# A Nanobody Against a Mesorhizobium DUF4288 Domain: A Study in Recognition

The target is a DUF4288 domain-containing protein from Mesorhizobium, and the binder is a nanobody. Residues are numbered sequentially along each chain, not by an antibody scheme.

Target sequence: MARFNILWRIVVEAVDVEEAQATADEVARLAGIEGMQPVARYEEPPQWMTDVVMSEEAEETACLFGKCLARAGRLGNEWLAAALSDLAEGGECYATFNASERNRPKVAGLKWALVEVWAASHDM

Starting nanobody: EVQLVESGGGLVQAGGSLRLFCAASGFTSPDTWDAWLRQAPGKRREWVALILFMGTTVYADSVKDRFTISRDNAKNTVSLQMNSLKPEDTAIYFCARRIGFTDYLWGQGTQVTVSS

Here is the predicted structure of the unmutated complex.
Amino acid sequence: MARFNILWRIVVEAVDVEEAQATADEVARLAGIEGMQPVARYEEPPQWMTDVVMSEEAEETACLFGKCLARAGRLGNEWLAAALSDLAEGGECYATFNASERNRPKVAGLKWALVEVWAASHDM
Amino acid sequence: EVQLVESGGGLVQAGGSLRLFCAASGFTSPDTWDAWLRQAPGKRREWVALILFMGTTVYADSVKDRFTISRDNAKNTVSLQMNSLKPEDTAIYFCARRIGFTDYLWGQGTQVTVSS
Repeated sequence: MARFNILWRIVVEAVDVEEAQATADEVARLAGIEGMQPVARYEEPPQWMTDVVMSEEAEETACLFGKCLARAGRLGNEWLAAALSDLAEGGECYATFNASERNRPKVAGLKWALVEVWAASHDM
Repeated sequence: EVQLVESGGGLVQAGGSLRLFCAASGFTSPDTWDAWLRQAPGKRREWVALILFMGTTVYADSVKDRFTISRDNAKNTVSLQMNSLKPEDTAIYFCARRIGFTDYLWGQGTQVTVSS
């Protein structure tokens, strides 16, 4: 068992902070993400961002990442996934979702999302 | 265009403190975050601390409660406050910025040496 970090980050499009927060809350509820920060304006206009980092124990990165991808799939169908080894010896895995006409989000207003997993300790 | 320049390294006695700085111009996308990593002689480079776009910080277990990463967005600087330094913290420290899905920018590194 090892400890891993999980980053979730989303960007939503909304006319004001209240709509942005409601959209972000719906994204979090659908993907089962807890603890996201209140949304903040990301770009002018009308994009808003939030994120969270959490930890979980798992036997290996790939197993935890697979669970995260299942939750990510609730937000949309096409995620681009990759593995890197720039941060940790055991590597990191991440996936991104980019909303488009061919890749429609399941929560209206979701523009972009990221999930990333990497080991909390270098001796794993 | 985007440049990372580290400073603040040096020699310090065990138990001492140092503050590292990274001048980091051009903050551009939602997948951007800044990090400090280190490489000790004969070892692989390892992450030390991350600071996310929204300000959330994450630390490697080996430095937790001793090191603090922070960012000044107005000055485009990222710093690492290192307290209670140990000889095991001796390394070249690098700042890095993730600027896309697979792209990292790296600074030149700054040497930190902790004597016993």

All structures and outcomes here are computed predictions, and none has been checked by experiment.

## The base of CDR3 and the edge of CDR1

The first candidate carries two CDR3 mutations, R98L and F101Y. In the starting design, the first template, R98 packs on the target's Y94 and forms a salt bridge with its E116. F101 packs on Y94 and T96, and its backbone hydrogen-bonds to Y94. The pair is predicted to weaken binding greatly, so the template stays. The model settles on no reliable placement for either new side chain. Leucine cannot pair with E116, which may contribute, but the two effects cannot be separated here.

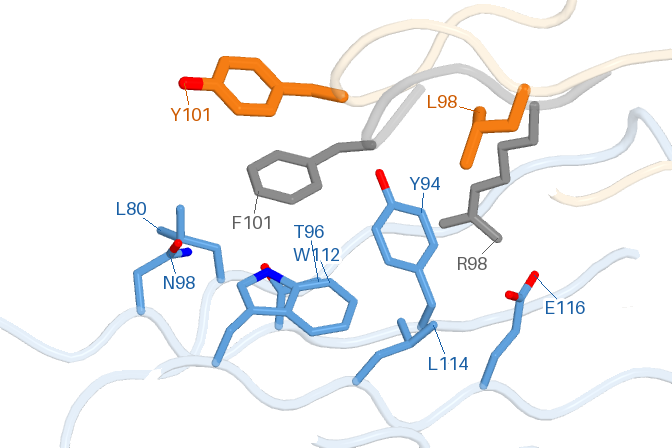
R98L and F101Y laid onto the template's pose, with the old side chains in gray, the new ones in orange and target residues including Y94, T96 and E116 in blue. Dashes in these pictures mark polar contacts in a single prediction; the description keeps to bonds found in a majority of the models.

P30S moves to CDR1. P30 packs on the target's V11, Y42 and W112, and its backbone hydrogen-bonds to R9. The mutation is predicted to be neutral, and the template is kept. S30 makes only slight contact with Y42 and E43, while L52 gains contacts with D51 and V53. Those gains may offset what the smaller side chain gives up.

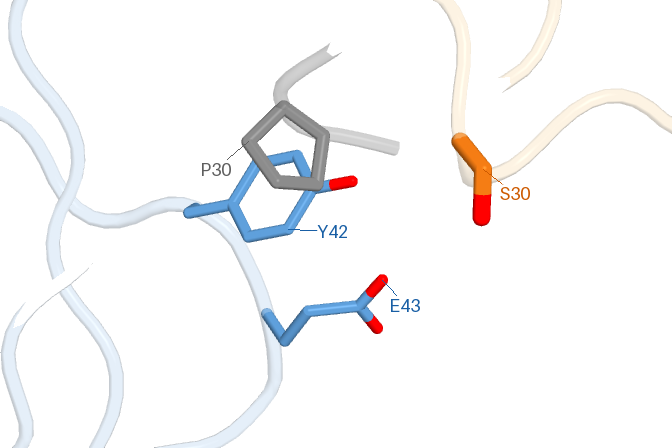
P30S near target residues Y42 and E43, with the old binder laid onto the new pose.

R98I tests position 98 by itself, replacing the arginine that packs on Y94 and pairs with E116. This candidate scores far below the template, which remains in place. I98 has no dependable predicted pose. The likely reason is charge: isoleucine is hydrophobic and cannot form a salt bridge with E116.

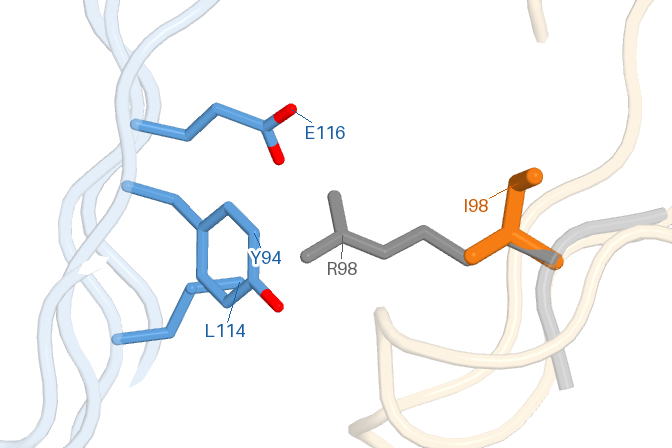
R98I laid onto the template's pose, beside target residues Y94, L114 and E116.

P30V puts a branched hydrophobic side chain at the CDR1 position that packs on V11, Y42 and W112. It is predicted to make no real difference, so the template does not change. V30 keeps those contacts and adds M49, and its backbone hydrogen-bonds to both R9 and Y42. Elsewhere, Y104 loses its hydrogen bond to E92. Valine probably serves much as proline does because both are compact and nonpolar.

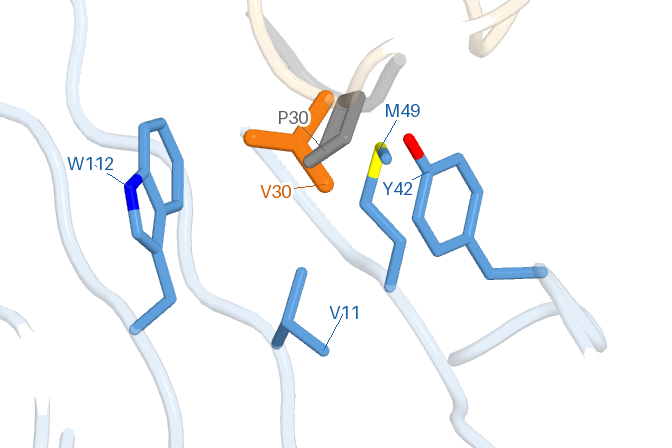
P30V against target residues V11, Y42, M49 and W112.

## CDR2 and its CDR1 neighbors

T56Q lengthens a polar side chain in CDR2. In the template, T56 hydrogen-bonds to the target's Q37. The mutation is predicted to be beneficial, and the candidate becomes the new template. The side chain of Q56 hydrogen-bonds to the backbone of V53 and also packs on that residue. Glutamine's extra length plausibly allows this. Contacts shift elsewhere too: T32 gains a hydrogen bond to R9, while R98 no longer packs on Y94.

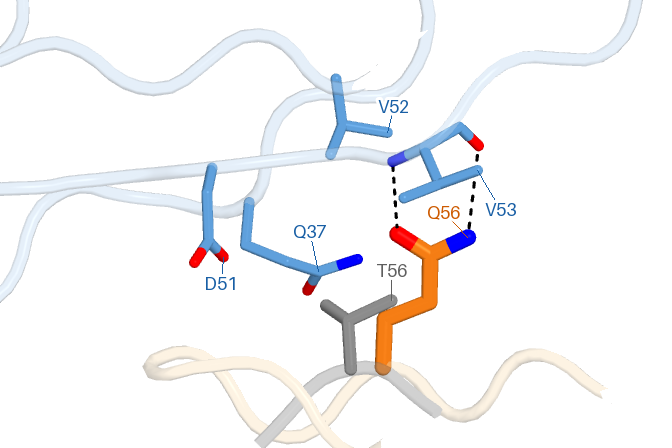
T56Q among target residues Q37, D51, V52 and V53.

The next candidate combines T32D in CDR1 with M54G in CDR2. T32 packs on R9 and hydrogen-bonds to it through both side chain and backbone. M54 packs on Q37, A40, T50 and D51, with a backbone hydrogen bond to D51. Together the mutations are predicted to be neutral, and the template stands. D32 makes no lasting contact with the target, despite a charge opposite to that of R9. G54 keeps only the backbone bond, and F53 gains contact with A40. The contacts alone do not explain why so much lost packing costs so little.

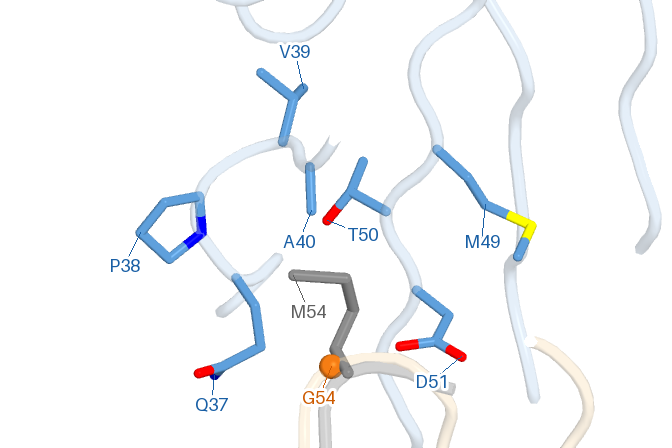
M54G in CDR2, with target residues including Q37, A40, M49, T50 and D51.

P30S is tried on the current template, where P30 only grazes the target's E43. The candidate scores about level with the template, which is retained. S30 now packs on Y42, and D61 gains a backbone-to-backbone hydrogen bond with A120. A small polar residue seems to be tolerated at this edge, where proline was doing little.

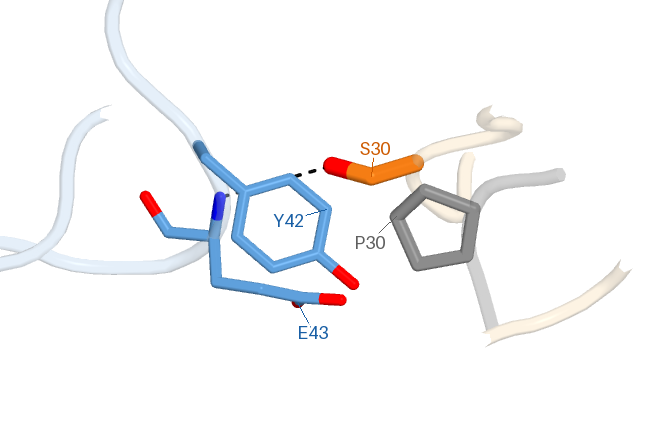
P30S beside target residues Y42 and E43.

L52K and F53W change adjacent CDR2 residues. L52 packs on L7, D51, V52 and V53; F53 packs on Y42 and M49, and its backbone hydrogen-bonds to D51. The double mutant is predicted to be strongly deleterious, leaving the template as it was. Neither new side chain has a trustworthy placement. Lysine's charge is a poor match for the hydrophobic L7, V52 and V53, though the larger tryptophan may also contribute.

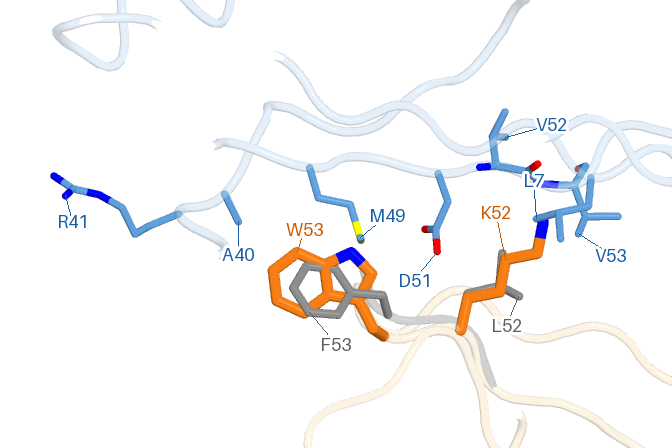
L52K and F53W laid onto the template's pose, with target residues including L7, M49, D51, V52 and V53.

L50I and L52H also fall in CDR2. L50 packs on W118, and L52 covers L7, D51, V52 and V53. Binding is predicted to weaken greatly, and the template is not replaced. The model gives no firm position for I50 or H52. Histidine is more polar than leucine and may suit the hydrophobic patch less well, but the pair leaves each mutation's share unknown.

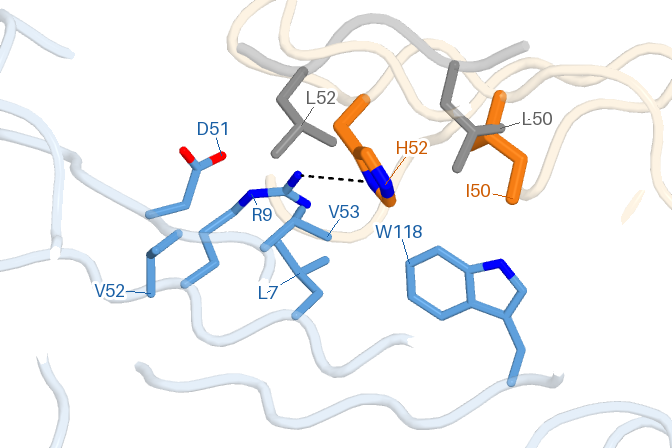
L50I and L52H near target residues L7, R9, D51, V52, V53 and W118.

## The tip of CDR3

F101K replaces an aromatic ring with a long, charged side chain. In the current template, F101 packs on the target's W112. The mutation is predicted to be neutral, so the template carries on unaltered. K101 still packs on W112, although W33 loses its contact with W118. The hydrocarbon part of lysine can plausibly stand in for some of the phenylalanine's packing.

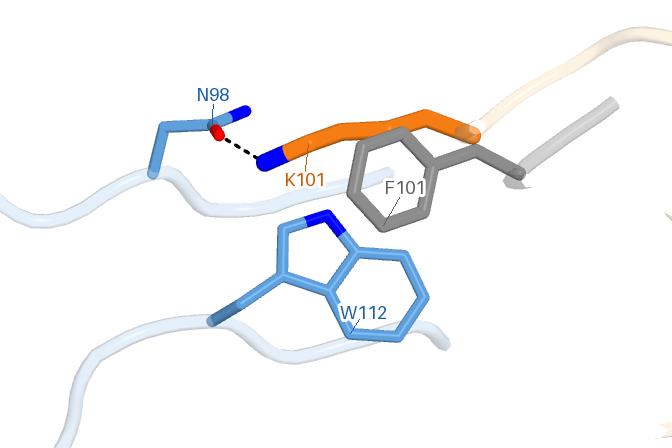
F101K beside target residues N98 and W112.

F101Q places an uncharged polar side chain at the same position, again replacing the phenylalanine on W112. This candidate scores far above the template and takes its place. Q101 keeps the packing on W112 and adds a hydrogen bond to N98, while P30 gains contact with Y42. The likely advantage is that glutamine's amide can bond with polar N98 without giving up W112.

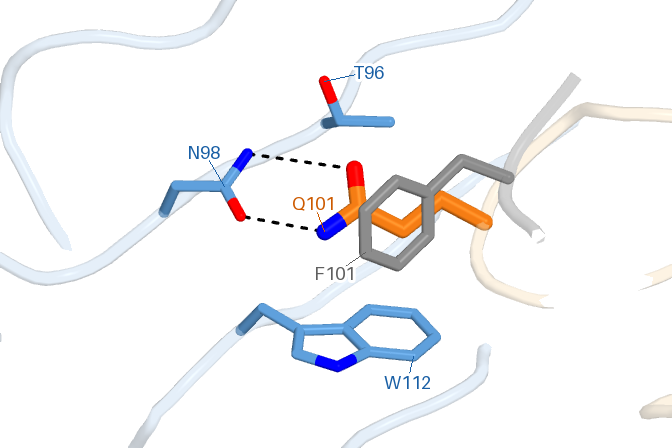
F101Q with target residues T96, N98 and W112.

G100D adds a negatively charged side chain next door, where G100 lies only lightly against Y42 and W112. It is predicted to weaken binding greatly, and the template remains. D100 has no stable contact with the target. T32 loses its packing on M49, Y104 gains contact with L87, and R98 moves away from the like-charged R9. These changes do not clearly account for so large a drop; the added charge and bulk may be unwelcome in the loop.

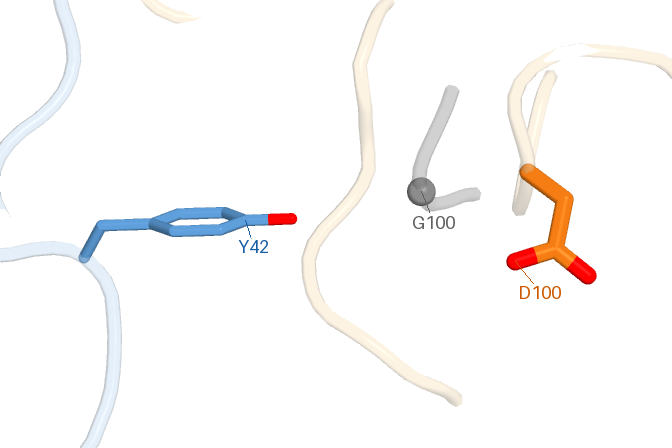
G100D near target residue Y42.

## Where the loops meet

P30V and F53L pair a CDR1 mutation with one in CDR2. P30 packs on Y42 and E43, while F53 packs on Y42 and M49 and makes a backbone hydrogen bond to D51. The candidate falls far below the template, which is kept. V30 has no steady contact, and L53 retains only M49. Leucine lacks phenylalanine's aromatic ring, which may matter beside Y42, but the result belongs to the pair.

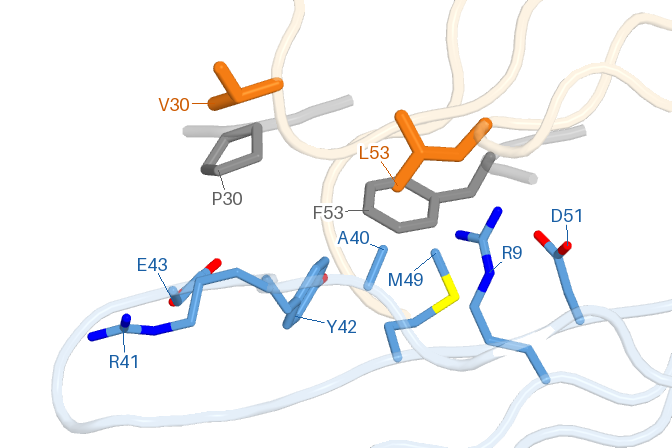
P30V and F53L, with target residues including R9, Y42, E43, M49 and D51.

L50W enlarges the CDR2 side chain that packs on W118. It is predicted to be strongly deleterious, and the template is unchanged. W50 still packs on W118, but W33 loses that contact and W47 loses its backbone-to-backbone hydrogen bond with L87. Tryptophan's bulk probably disturbs its neighbors.

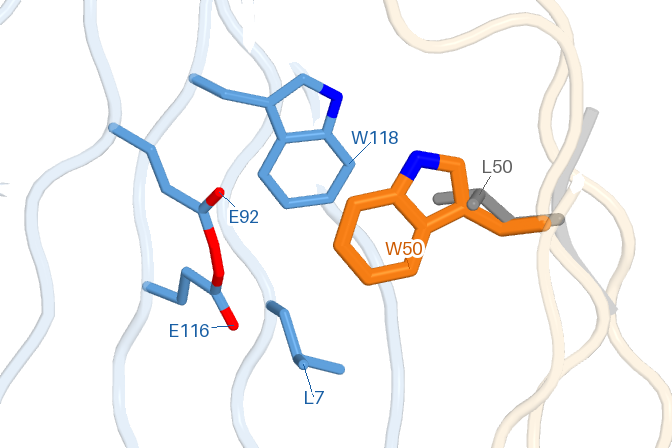
L50W among target residues L7, E92, E116 and W118.

Y59N and R98W come next. Y59, in CDR2, has no steady target contact; R98, in CDR3, pairs with E116 but also sits near the like-charged R9. Together the mutations are predicted to weaken binding greatly, so the template holds. Neither N59 nor W98 is placed with confidence. Tryptophan is large and aromatic but has no positive charge to offer E116, a plausible source of much of the loss.

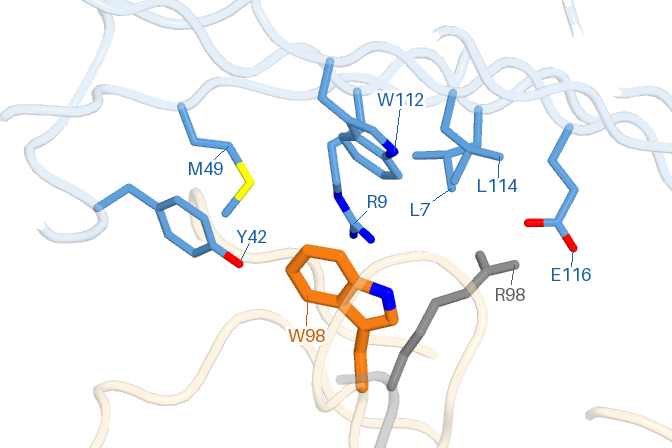
R98W in CDR3, with target residues including R9, Y42, W112 and E116.

W33E and T102I join CDR1 to CDR3. W33 packs on L7, L87 and W118, while T102 packs on Y94. The pair is predicted to strengthen binding, and this candidate becomes the template. E33 forms a salt bridge with R9, and I102 packs on both Y94 and T96. T32 loses its side-chain hydrogen bond to R9. Opposite charge at position 33 and a more hydrophobic side chain at 102 both fit these contacts, but their contributions are not separated.

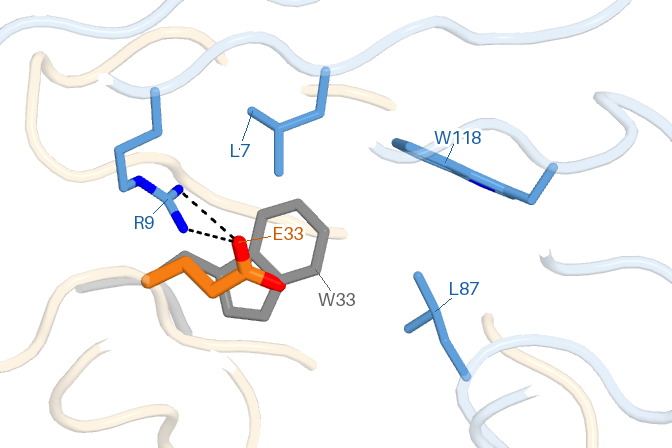
W33E in CDR1, with target residues L7, R9, L87 and W118.

T32L and L52G again span CDR1 and CDR2. T32 packs on R9, Y42 and M49 and hydrogen-bonds to R9 through its backbone; L52 packs on L7, D51, V52 and V53. The candidate scores far below the template, which stays in place. Neither residue has a convincing predicted pose. Glycine has no side chain to cover the L52 patch, a likely but unisolated part of the loss.

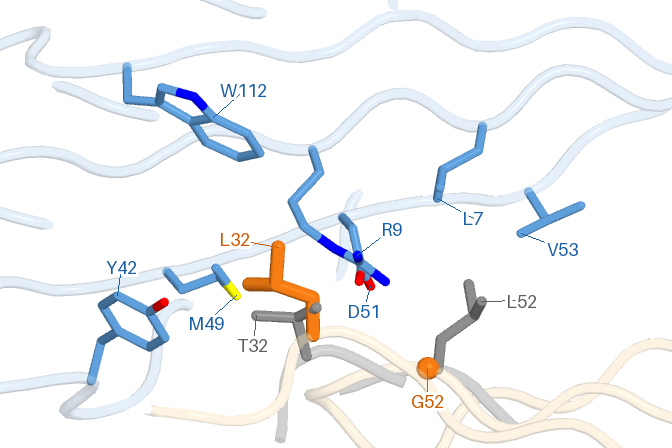
T32L and L52G, with target residues including L7, R9, Y42, M49, D51 and V53.

The best design overall is therefore the template carrying T56Q, F101Q, W33E and T102I. It is predicted to bind far better than the starting nanobody.

Final nanobody: EVQLVESGGGLVQAGGSLRLFCAASGFTSPDTEDAWLRQAPGKRREWVALILFMGQTVYADSVKDRFTISRDNAKNTVSLQMNSLKPEDTAIYFCARRIGQIDYLWGQGTQVTVSS

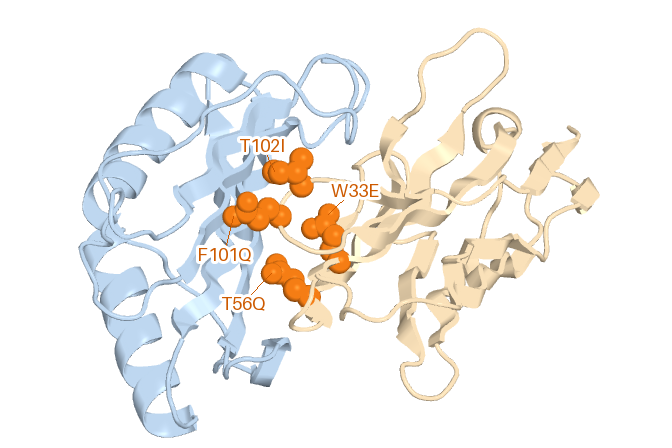
The whole final complex, with the target in pale blue, the binder in pale orange and the side chains that differ from the start as orange spheres.

## What this target wants from a binder

The predictions favor a positive charge at binder position 98, facing the target's E116. Isoleucine alone is strongly unfavorable there, and leucine and tryptophan fail in pairs. Lysine is untested.

In CDR2, they favor keeping L50 against W118 and L52 over L7, V52 and V53. Tryptophan at 50 is unfavorable by itself. Every replacement tried at 52, whether lysine, histidine or glycine, scores poorly, but always with a second mutation. F53 also looks worth keeping, with the same caution. Q56 has firmer support, as its predicted gain comes from a single mutation: a long polar side chain can reach the backbone of V53.

At the tip of CDR3, glutamine at 101 is favored for combining contact with W112 and a hydrogen bond to N98. Lysine keeps the packing but brings no predicted gain. G100 is best left alone, since aspartate there is strongly unfavorable.

Glutamate at 33, facing R9, and isoleucine at 102, against Y94 and T96, are favored as a pair. An acidic residue near R9 is not enough in itself: D32 finds no steady contact. Position 30 is more forgiving, as serine and valine are each neutral when tried alone. Overall, the predictions favor matching charge at E116 and R9, preserving the hydrophobic cover of CDR2, and avoiding added bulk at 50 or charge at 100.